# Side-chain replacements in a minibinder against a plant Rab-GAP TBC domain protein

The target was a Rab-GAP TBC domain-containing protein from Mesangiospermae.

Target sequence: MVMDAYNYSAGLPLVQEYLCQFEQLVKEYLPMLGEHFTQEMVNPSMYASQWFITVFSYSFPFPLALRIWDVFLYEGVKVVFQVGLALLRFCHDDLIKLPFEKLLHALKNFPAEAMNPDKLLPLAFSIKVSKRLEEFKREYEKRKERPFPHSLPSVSSSSIPSHNLAGLE

Starting binder sequence: PPPPPPDDDDDPGFTPEERKRRAKMEKAFDKMKKAAPELDDELEKNGGHFTPSTAPLLPKIFKFMEKFAPLVLDRLRRRRLRRR

Computed backbone of the complex, before any changes:
């Protein structure tokens, strides 16, 4: 019952927010590939929804997924952004050549070399996203409060991190 | 930022008991993969968009993740204790 309500209402809007943030990160960190995705009309909802929903457990080999989960339980969703960007960076030169249908197929069928955690994870961790993700978190929190009146009750005089484990870090 | 945990093959505490626990974890992942082929099919039918037709698969996925997360966390705690 609680999970059913969460699945339909709360979970989907947050995943959509993450997908929007991921699209922005692609444009910033991989600008040529981001432009190519725009030209081919490919967006992250077409290939990355399962990455965020399942934390890479859907279509990824168990040894890689286990290593990602080790980090996810420690640092939260940050690792999903990093691994997603690393996959795109690893395959950048192949992906930038592909038109829509072949591009989408490639984004759902990464080569075995990209599934090697000893190659993928160092690449993922080299991609520094913490500052940008913190900015996205602040922007998202402001957007959630805009439909409400300006008289916002203060919870405390110090800053209150609302979602430390699941959102960022 | 702290480095990720090493692979099991590099862990000196990867005993026969830990190997059994990892095999149990892999079986849990396999259950999720059996439920997961339908998600890819439904996403493909809808042009990659997350739709009401994919929503019925989410409870199974979330239930799996709620069961699986404690197993991974317990494994991390045991590795940390051995390293200290």
């Amino acid at each position: 019952m609680v999970m059913d309500a969460y699945n339909y209402s709360a979970g989907l809007p947050l995943v959509q927010e993450y997908l929007c943030q991921f699209e922005q990160l692609v444009k910033e960190y991989l600008p040529m590939l981001g432009e190519h995705f725009t030209q081919e009309m490919v967006n992250p909802s077409m290939y990355a929804s399962q990455w965020f929903i399942t934390v890479f457990s859907y279509s990824f080999p168990f040894p890689l997924a286990l290593r990602i989960w080790d980090v996810f339980l420690y640092e939260g969703v940050k690792v999903v952004f990093q691994v997603g960007l690393a996959l795109l960076r690893f395959c950048h030169d192949d992906l930038i050549k592909l038109p829509f249908e072949k591009l989408l197929h490639a984004l759902k069928n990464f080569p075995a070399e990209a599934m090697n955690p000893d190659k993928l994870l160092p690449l993922a961790f080299s991609i520094k996203v913490s500052k940008r993700l913190e900015e996205f978190k602040r922007e998202y929190e402001k957007r959630k409060e805009r439909p409400f009146p300006h008289s916002l009750p203060s919870v405390s005089s110090s800053s209150i991190p609302s979602h430390n484990l699941a959102g960022l870090e | 930022p702290p480095p990720p945990p090493p692979d099991d093959d590099d862990d000196p505490g990867f005993t026969p008991e830990e190997r059994k626990r990892r095999a149990k974890m892999e079986k849990a992942f396999d259950k999720m993969k059996k439920a997961a082929p339908e998600l890819d099919d439904e996403l493909e039918k809808n042009g990659g968009h997350f739709t009401p037709s994919t929503a019925p698969l989410l409870p199974k996925i979330f239930k799996f993740m709620e069961k699986f997360a404690p197993l991974v966390l317990d494994r991390l705690r045991r590795r940390r204790l051995r390293r200290r």

All structures and binding outcomes described here are predictions from modeled complexes, not measurements.

## The second helix near target Asp70 and Leu12

The L76N replacement was predicted to be harmless. Binder Leu76, in the second helix, had packed against target Asp70, and asparagine kept that contact while adding a hydrogen bond. Elsewhere, a few contacts formed and the salt bridge from binder Asp7 to target Arg67 disappeared. An amide suits an acidic neighbor, but it offered no net advantage, and the starting design remained the running best.

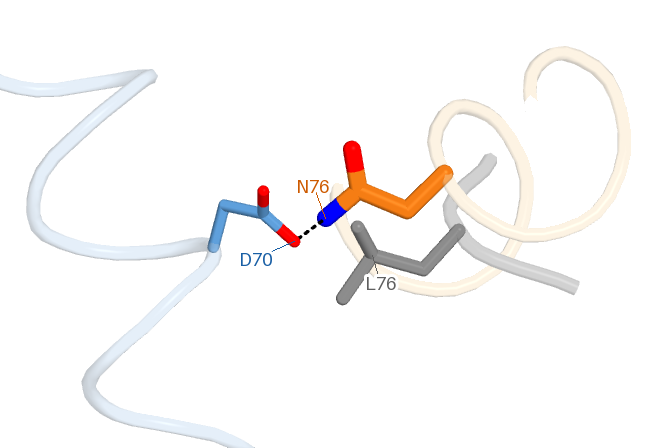
Close-up of L76N beside target Asp70, with the old side chain in gray, the new one in orange and target residues in blue. These views use one predicted model apiece and draw its polar contacts as dashes; the text follows the consensus of the predictions, so the two can differ.

A55M left predicted binding essentially unchanged. Binder Ala55 had no consistent contact with the target, whereas the longer methionine reached target Leu12. The Asp7 salt bridge was lost again, and the added hydrophobic contact was not enough to displace the running best.

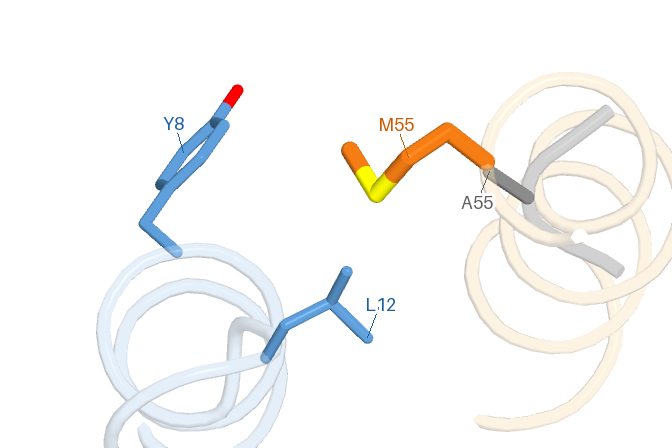
Close-up of A55M with target Tyr8 and Leu12.

## The helical faces opposite target Ser57 to Leu73

Together, F29V and F68V were predicted to diminish binding sharply. Phe29, in the binder's first helix, had rested on target Ser57, Phe62 and Ala65, while Phe68, in the second, lay against target Trp69. The mutant could not be placed reliably on the target. Two small valines probably left this largely hydrophobic surface uncovered, although their separate effects were unresolved.

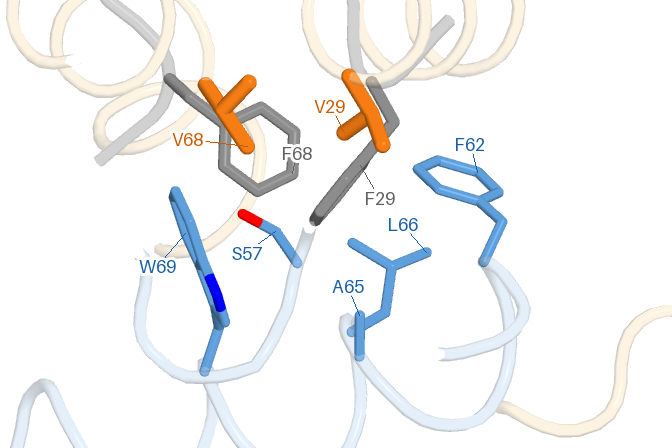
Close-up of F29V and F68V with target Ser57, Phe62, Ala65, Leu66 and Trp69.

F29I on its own was predicted to be very harmful, and it yielded no dependable model of the complex. Isoleucine is hydrophobic, but it is shorter than phenylalanine and branches near the backbone. This suggested that spanning target Ser57, Phe62 and Ala65 required the reach and flat face of the ring.

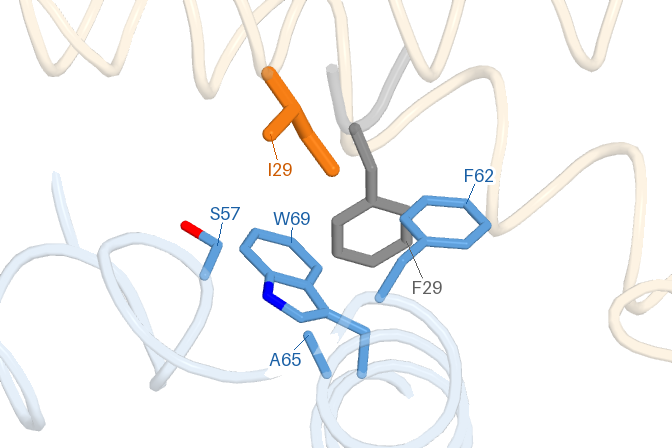
Close-up of F29I with target Ser57, Phe62, Ala65 and Trp69.

For A36V, the prediction was neutral. Binder Ala36 had packed on target Tyr58 and made a backbone hydrogen bond to it. Valine retained the packing without the bond, and binder Leu73 gained a contact with target Leu73. The site apparently had room for a slightly larger residue, but the running best stayed the same.

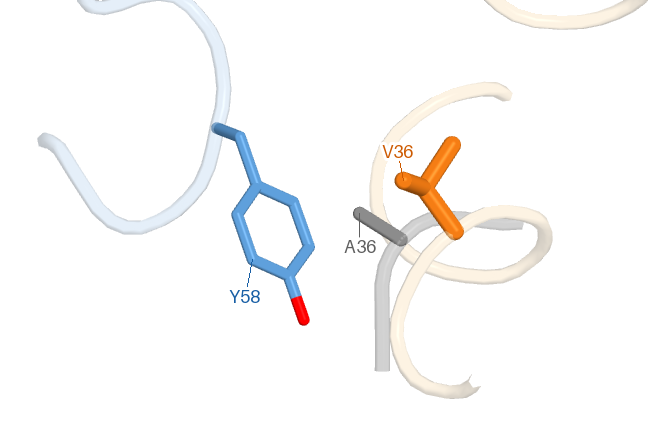
Close-up of A36V beside target Tyr58.

The mutant combining V72W and R75F was predicted to diminish binding greatly. Binder Val72 had nestled among target Leu66, Trp69, Asp70 and Leu73, and binder Arg75 had touched Leu66 and formed a salt bridge with Asp70. No reliable binding mode emerged. Tryptophan may have overfilled the valine's site, and phenylalanine could not pair with the acid; either could have been responsible.

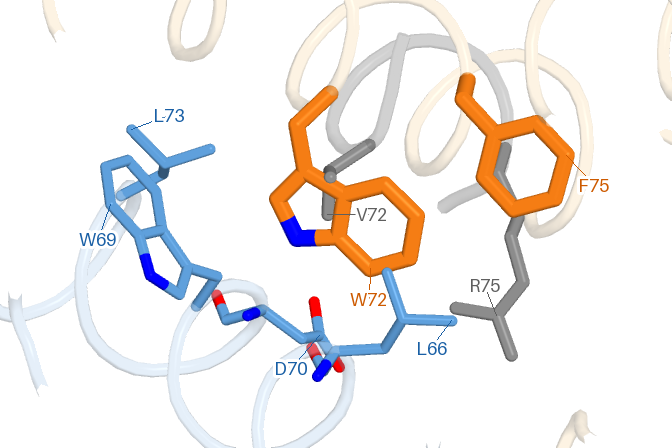
Close-up of V72W and R75F with target Leu66, Trp69, Asp70 and Leu73.

## The binder's loops and neighboring helices

P4E with R80L was predicted to be harmless. Pro4, in the binder's N-terminal loop, had lain against target Phe125, and Arg80, late in the second helix, only grazed target Tyr74. Neither new residue held a lasting contact, and the Asp7 salt bridge also vanished. These peripheral interactions seemed to contribute little, and the pair was not kept.

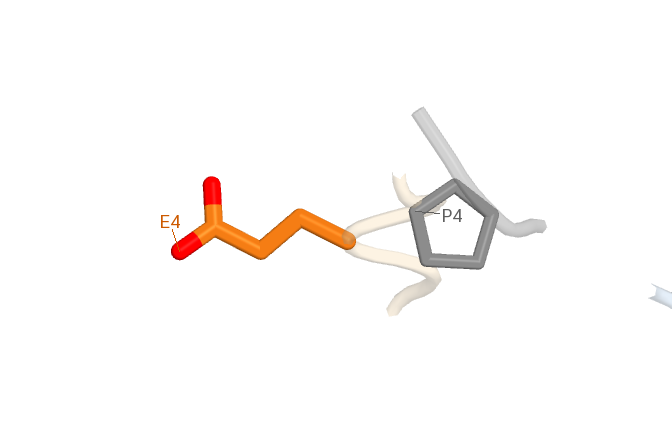
Close-up of P4E, with no target residue near enough to be drawn.

A large loss of binding was predicted for F29S combined with G48A. Gly48, in the loop between the binder's helices, had only brushed target Ser45 and Met46. The mutant's position on the target was uncertain. Trading the Phe29 ring for a small polar group was a plausible cause, given the F29I result, but alanine might also have strained the loop.

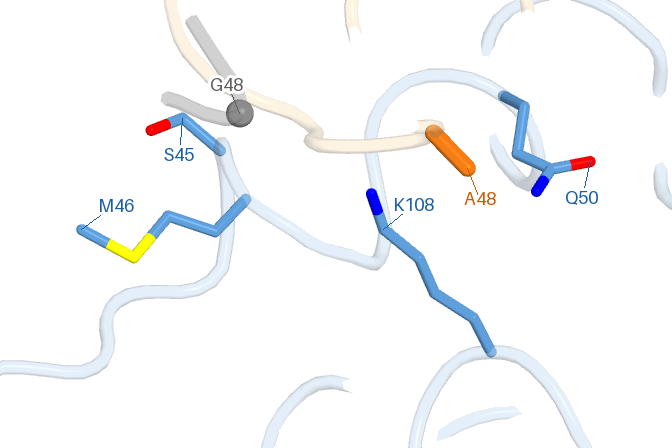
Close-up of G48A with target Ser45, Met46, Gln50 and Lys108.

L39K was predicted to be strongly harmful. Leu39, in the binder's first helix, had packed against target Tyr58, and with lysine there the complex could not be modeled with confidence. The replacement probably put a charge where a nonpolar side chain was needed, with nearby target Lys108 perhaps adding repulsion.

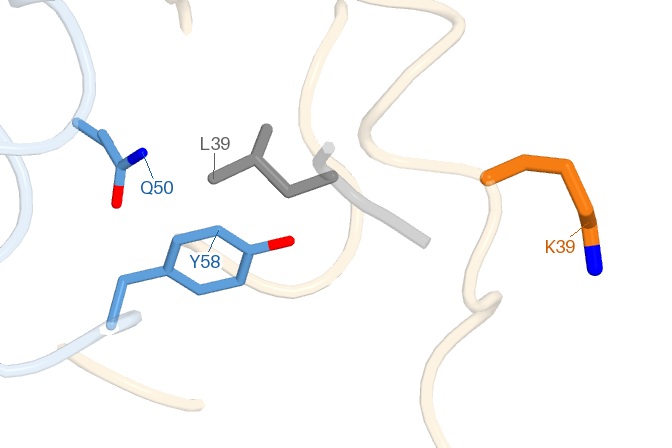
Close-up of L39K with target Gln50 and Tyr58.

Pairing R22K with F29I was predicted to diminish binding severely. Binder Arg22 and Phe29 had both leaned on target Phe62, and the mutant found no convincing placement. Because F29I alone had produced a similar loss, the result said little about lysine at position 22.

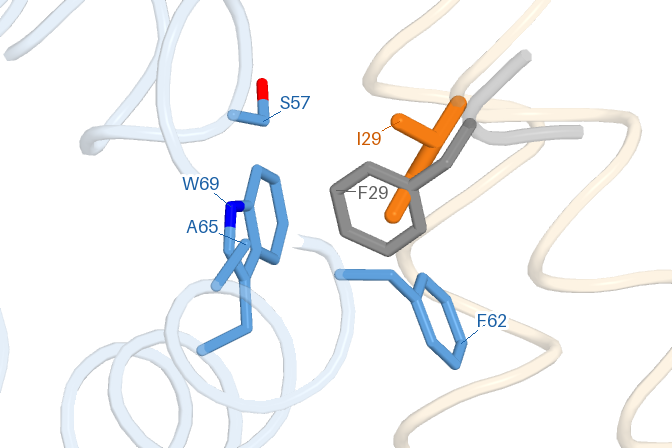
Close-up of F29I with target Ser57, Phe62, Ala65 and Trp69.

E26D was also predicted to be very harmful. Binder Glu26 had packed on target Phe62, whereas the aspartate mutant gave no trustworthy complex. The charge was the same, so the shorter side chain may have lost nonpolar contact with the ring or weakened the first helix. That single contact did not fully explain so large an effect.

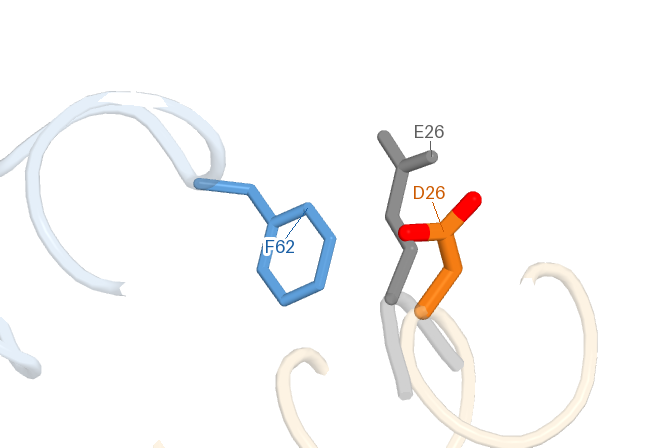
Close-up of E26D beside target Phe62.

## The second helix and the N-terminal loop

The combination of M65D and L76N was predicted to diminish binding drastically. Binder Met65 had lain among target Ile53, Thr54 and Trp69, and no reliable arrangement was obtained for the mutant. Since L76N alone had been tolerated, the loss pointed to M65D, which would bury a short, charged side chain in a mostly hydrophobic site.

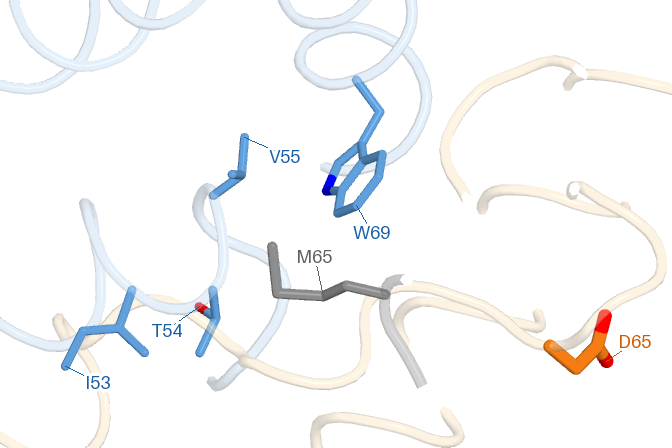
Close-up of M65D with target Ile53, Thr54, Val55 and Trp69.

P4F together with R79F was predicted to boost binding. Where binder Pro4 had touched target Phe125, phenylalanine packed on target Asp70, Val71 and Tyr74. Binder Arg79 had only skimmed target Asp70, and its replacement made no persistent contact. Binder Met25 also gained target Leu66, while binder Ala69 and Leu73 both met target Leu73. The ring at position 4 offered the more direct explanation, but neither replacement was tested alone. Both were carried forward in the new running best.

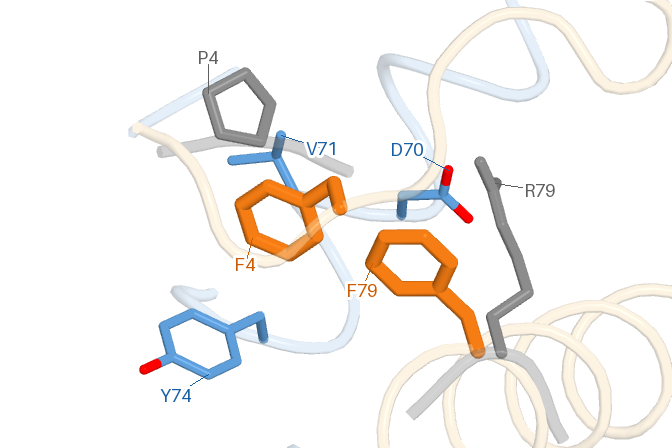
Close-up of P4F and R79F with target Asp70, Val71 and Tyr74.

On this background, A69D with R77W was predicted to be highly harmful. Binder Ala69 had packed against target Met3 and Leu73, whereas binder Arg77 had no regular partner on the target. The mutant could not be positioned with confidence. A carboxylate against two hydrophobic residues was the likelier problem, though a contribution from the tryptophan could not be excluded.

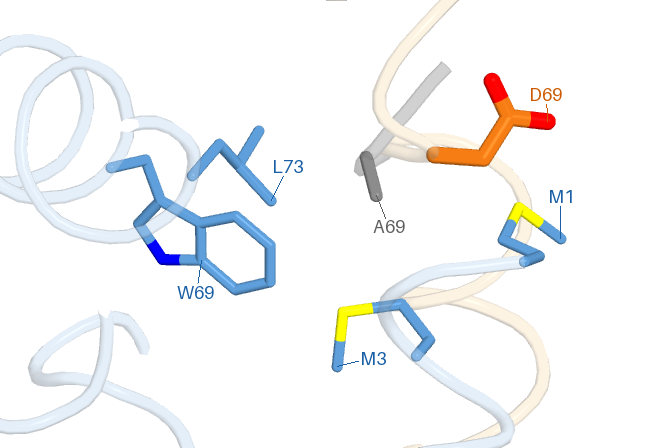
Close-up of A69D with target Met1, Met3, Trp69 and Leu73.

## Around target Ile53 and Thr54

F50Y made no appreciable difference to predicted binding. Phe50, in the binder's connecting loop, had packed on target Leu12 and Ile53, but tyrosine only lightly touched target Leu12 and Gln16. Binder Leu58 also lost its contact with Leu12. The contacts did not explain why this looser packing was tolerated, and phenylalanine was retained.

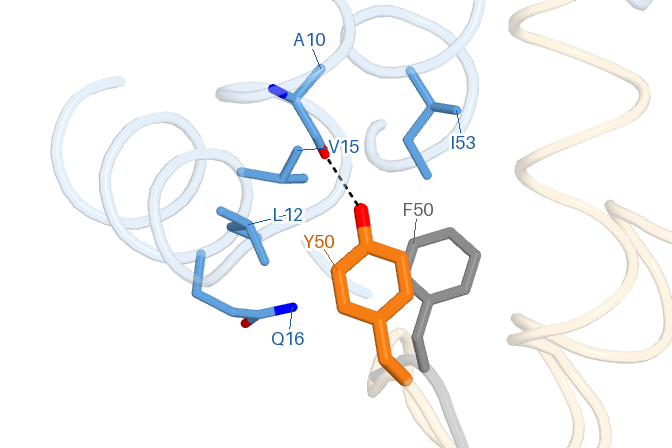
Close-up of F50Y with target Ala10, Leu12, Val15, Gln16 and Ile53.

I61N was predicted to diminish binding. Ile61, in the binder's second helix, had packed on target Thr54, whereas asparagine formed a hydrogen bond to the backbone of target Ile53. Binder Met25 lost its contact with target Leu66 as well. The new bond apparently did not repay the loss of nonpolar packing and the cost of taking an amide out of water.

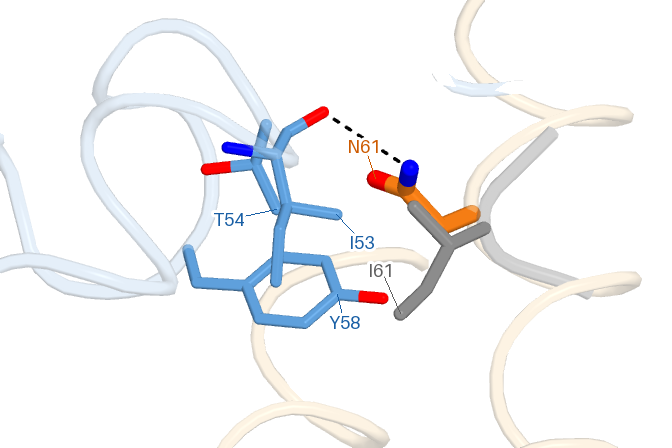
Close-up of I61N with target Ile53, Thr54 and Tyr58.

M32I was predicted to boost binding substantially. Met32, in the binder's first helix, had packed on target Ser57 and Tyr58; isoleucine contacted target Thr54 and Ser57, and the binder shifted on the target. Binder Lys33 gained hydrogen bonds to the backbone of target Ser57 and Tyr58, and binder Leu39 reached target Ile53, while binder Phe64 lost its contact with Ser57. The compact, branched side chain may have let the helix seat more favorably. This mutant became the running best.

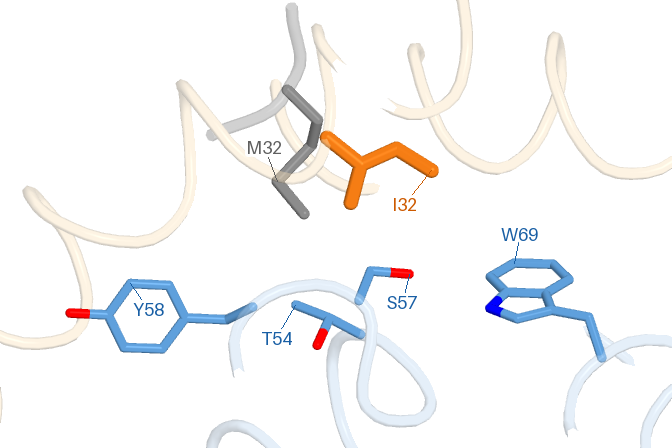
Close-up of M32I with target Thr54, Ser57, Tyr58 and Trp69.

## The assembled interface

The best design overall carried P4F, M32I and R79F. Its interface was modeled with confidence, and it was predicted to bind far better than the starting design.

Final binder sequence: PPPFPPDDDDDPGFTPEERKRRAKMEKAFDKIKKAAPELDDELEKNGGHFTPSTAPLLPKIFKFMEKFAPLVLDRLRRFRLRRR

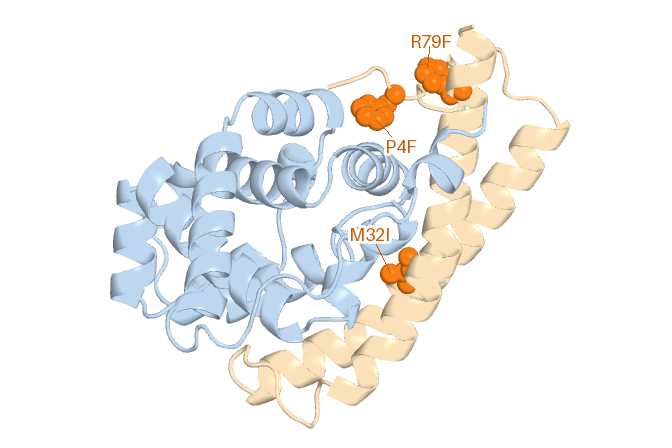
The whole final complex, with the target in pale blue, the binder in pale orange and the side chains that differ from the start as orange spheres.

## What the target wants from a binder

The predictions favored two helices covering a largely hydrophobic surface from target Ile53 to Leu73. On the binder's first helix, this meant an aromatic ring at position 29 and glutamate rather than aspartate at 26, both against target Phe62. It also meant a compact isoleucine at 32 against target Thr54 and Ser57, and a nonpolar residue at 39. In the final model, binder Lys33 bonded to the backbone of the target's Ser57–Phe60 loop, and binder Asp40 and Glu44 paired with target Lys108, although these residues were never varied.

On the second helix, the predictions favored hydrophobic residues at 61 and 65. Paired replacements gave less direct support for keeping an aromatic residue at 68, small nonpolar residues at 69 and 72, and Arg75 opposite target Asp70. Phenylalanine at binder position 4, against target Asp70 and Val71, was favored in combination with R79F. Positions 36, 50, 55, 76 and 80 tolerated the replacements tried without predicted gain.

The predictions argued against removing the ring at position 29 and against putting charged or polar groups into the nonpolar contacts at 39, 61 and 65, and probably 69. Extra bulk at 72 was also suspect. An added hydrogen bond or hydrophobic contact did not necessarily help, and the largest predicted gain came from changing the shape of a side chain already in the interface.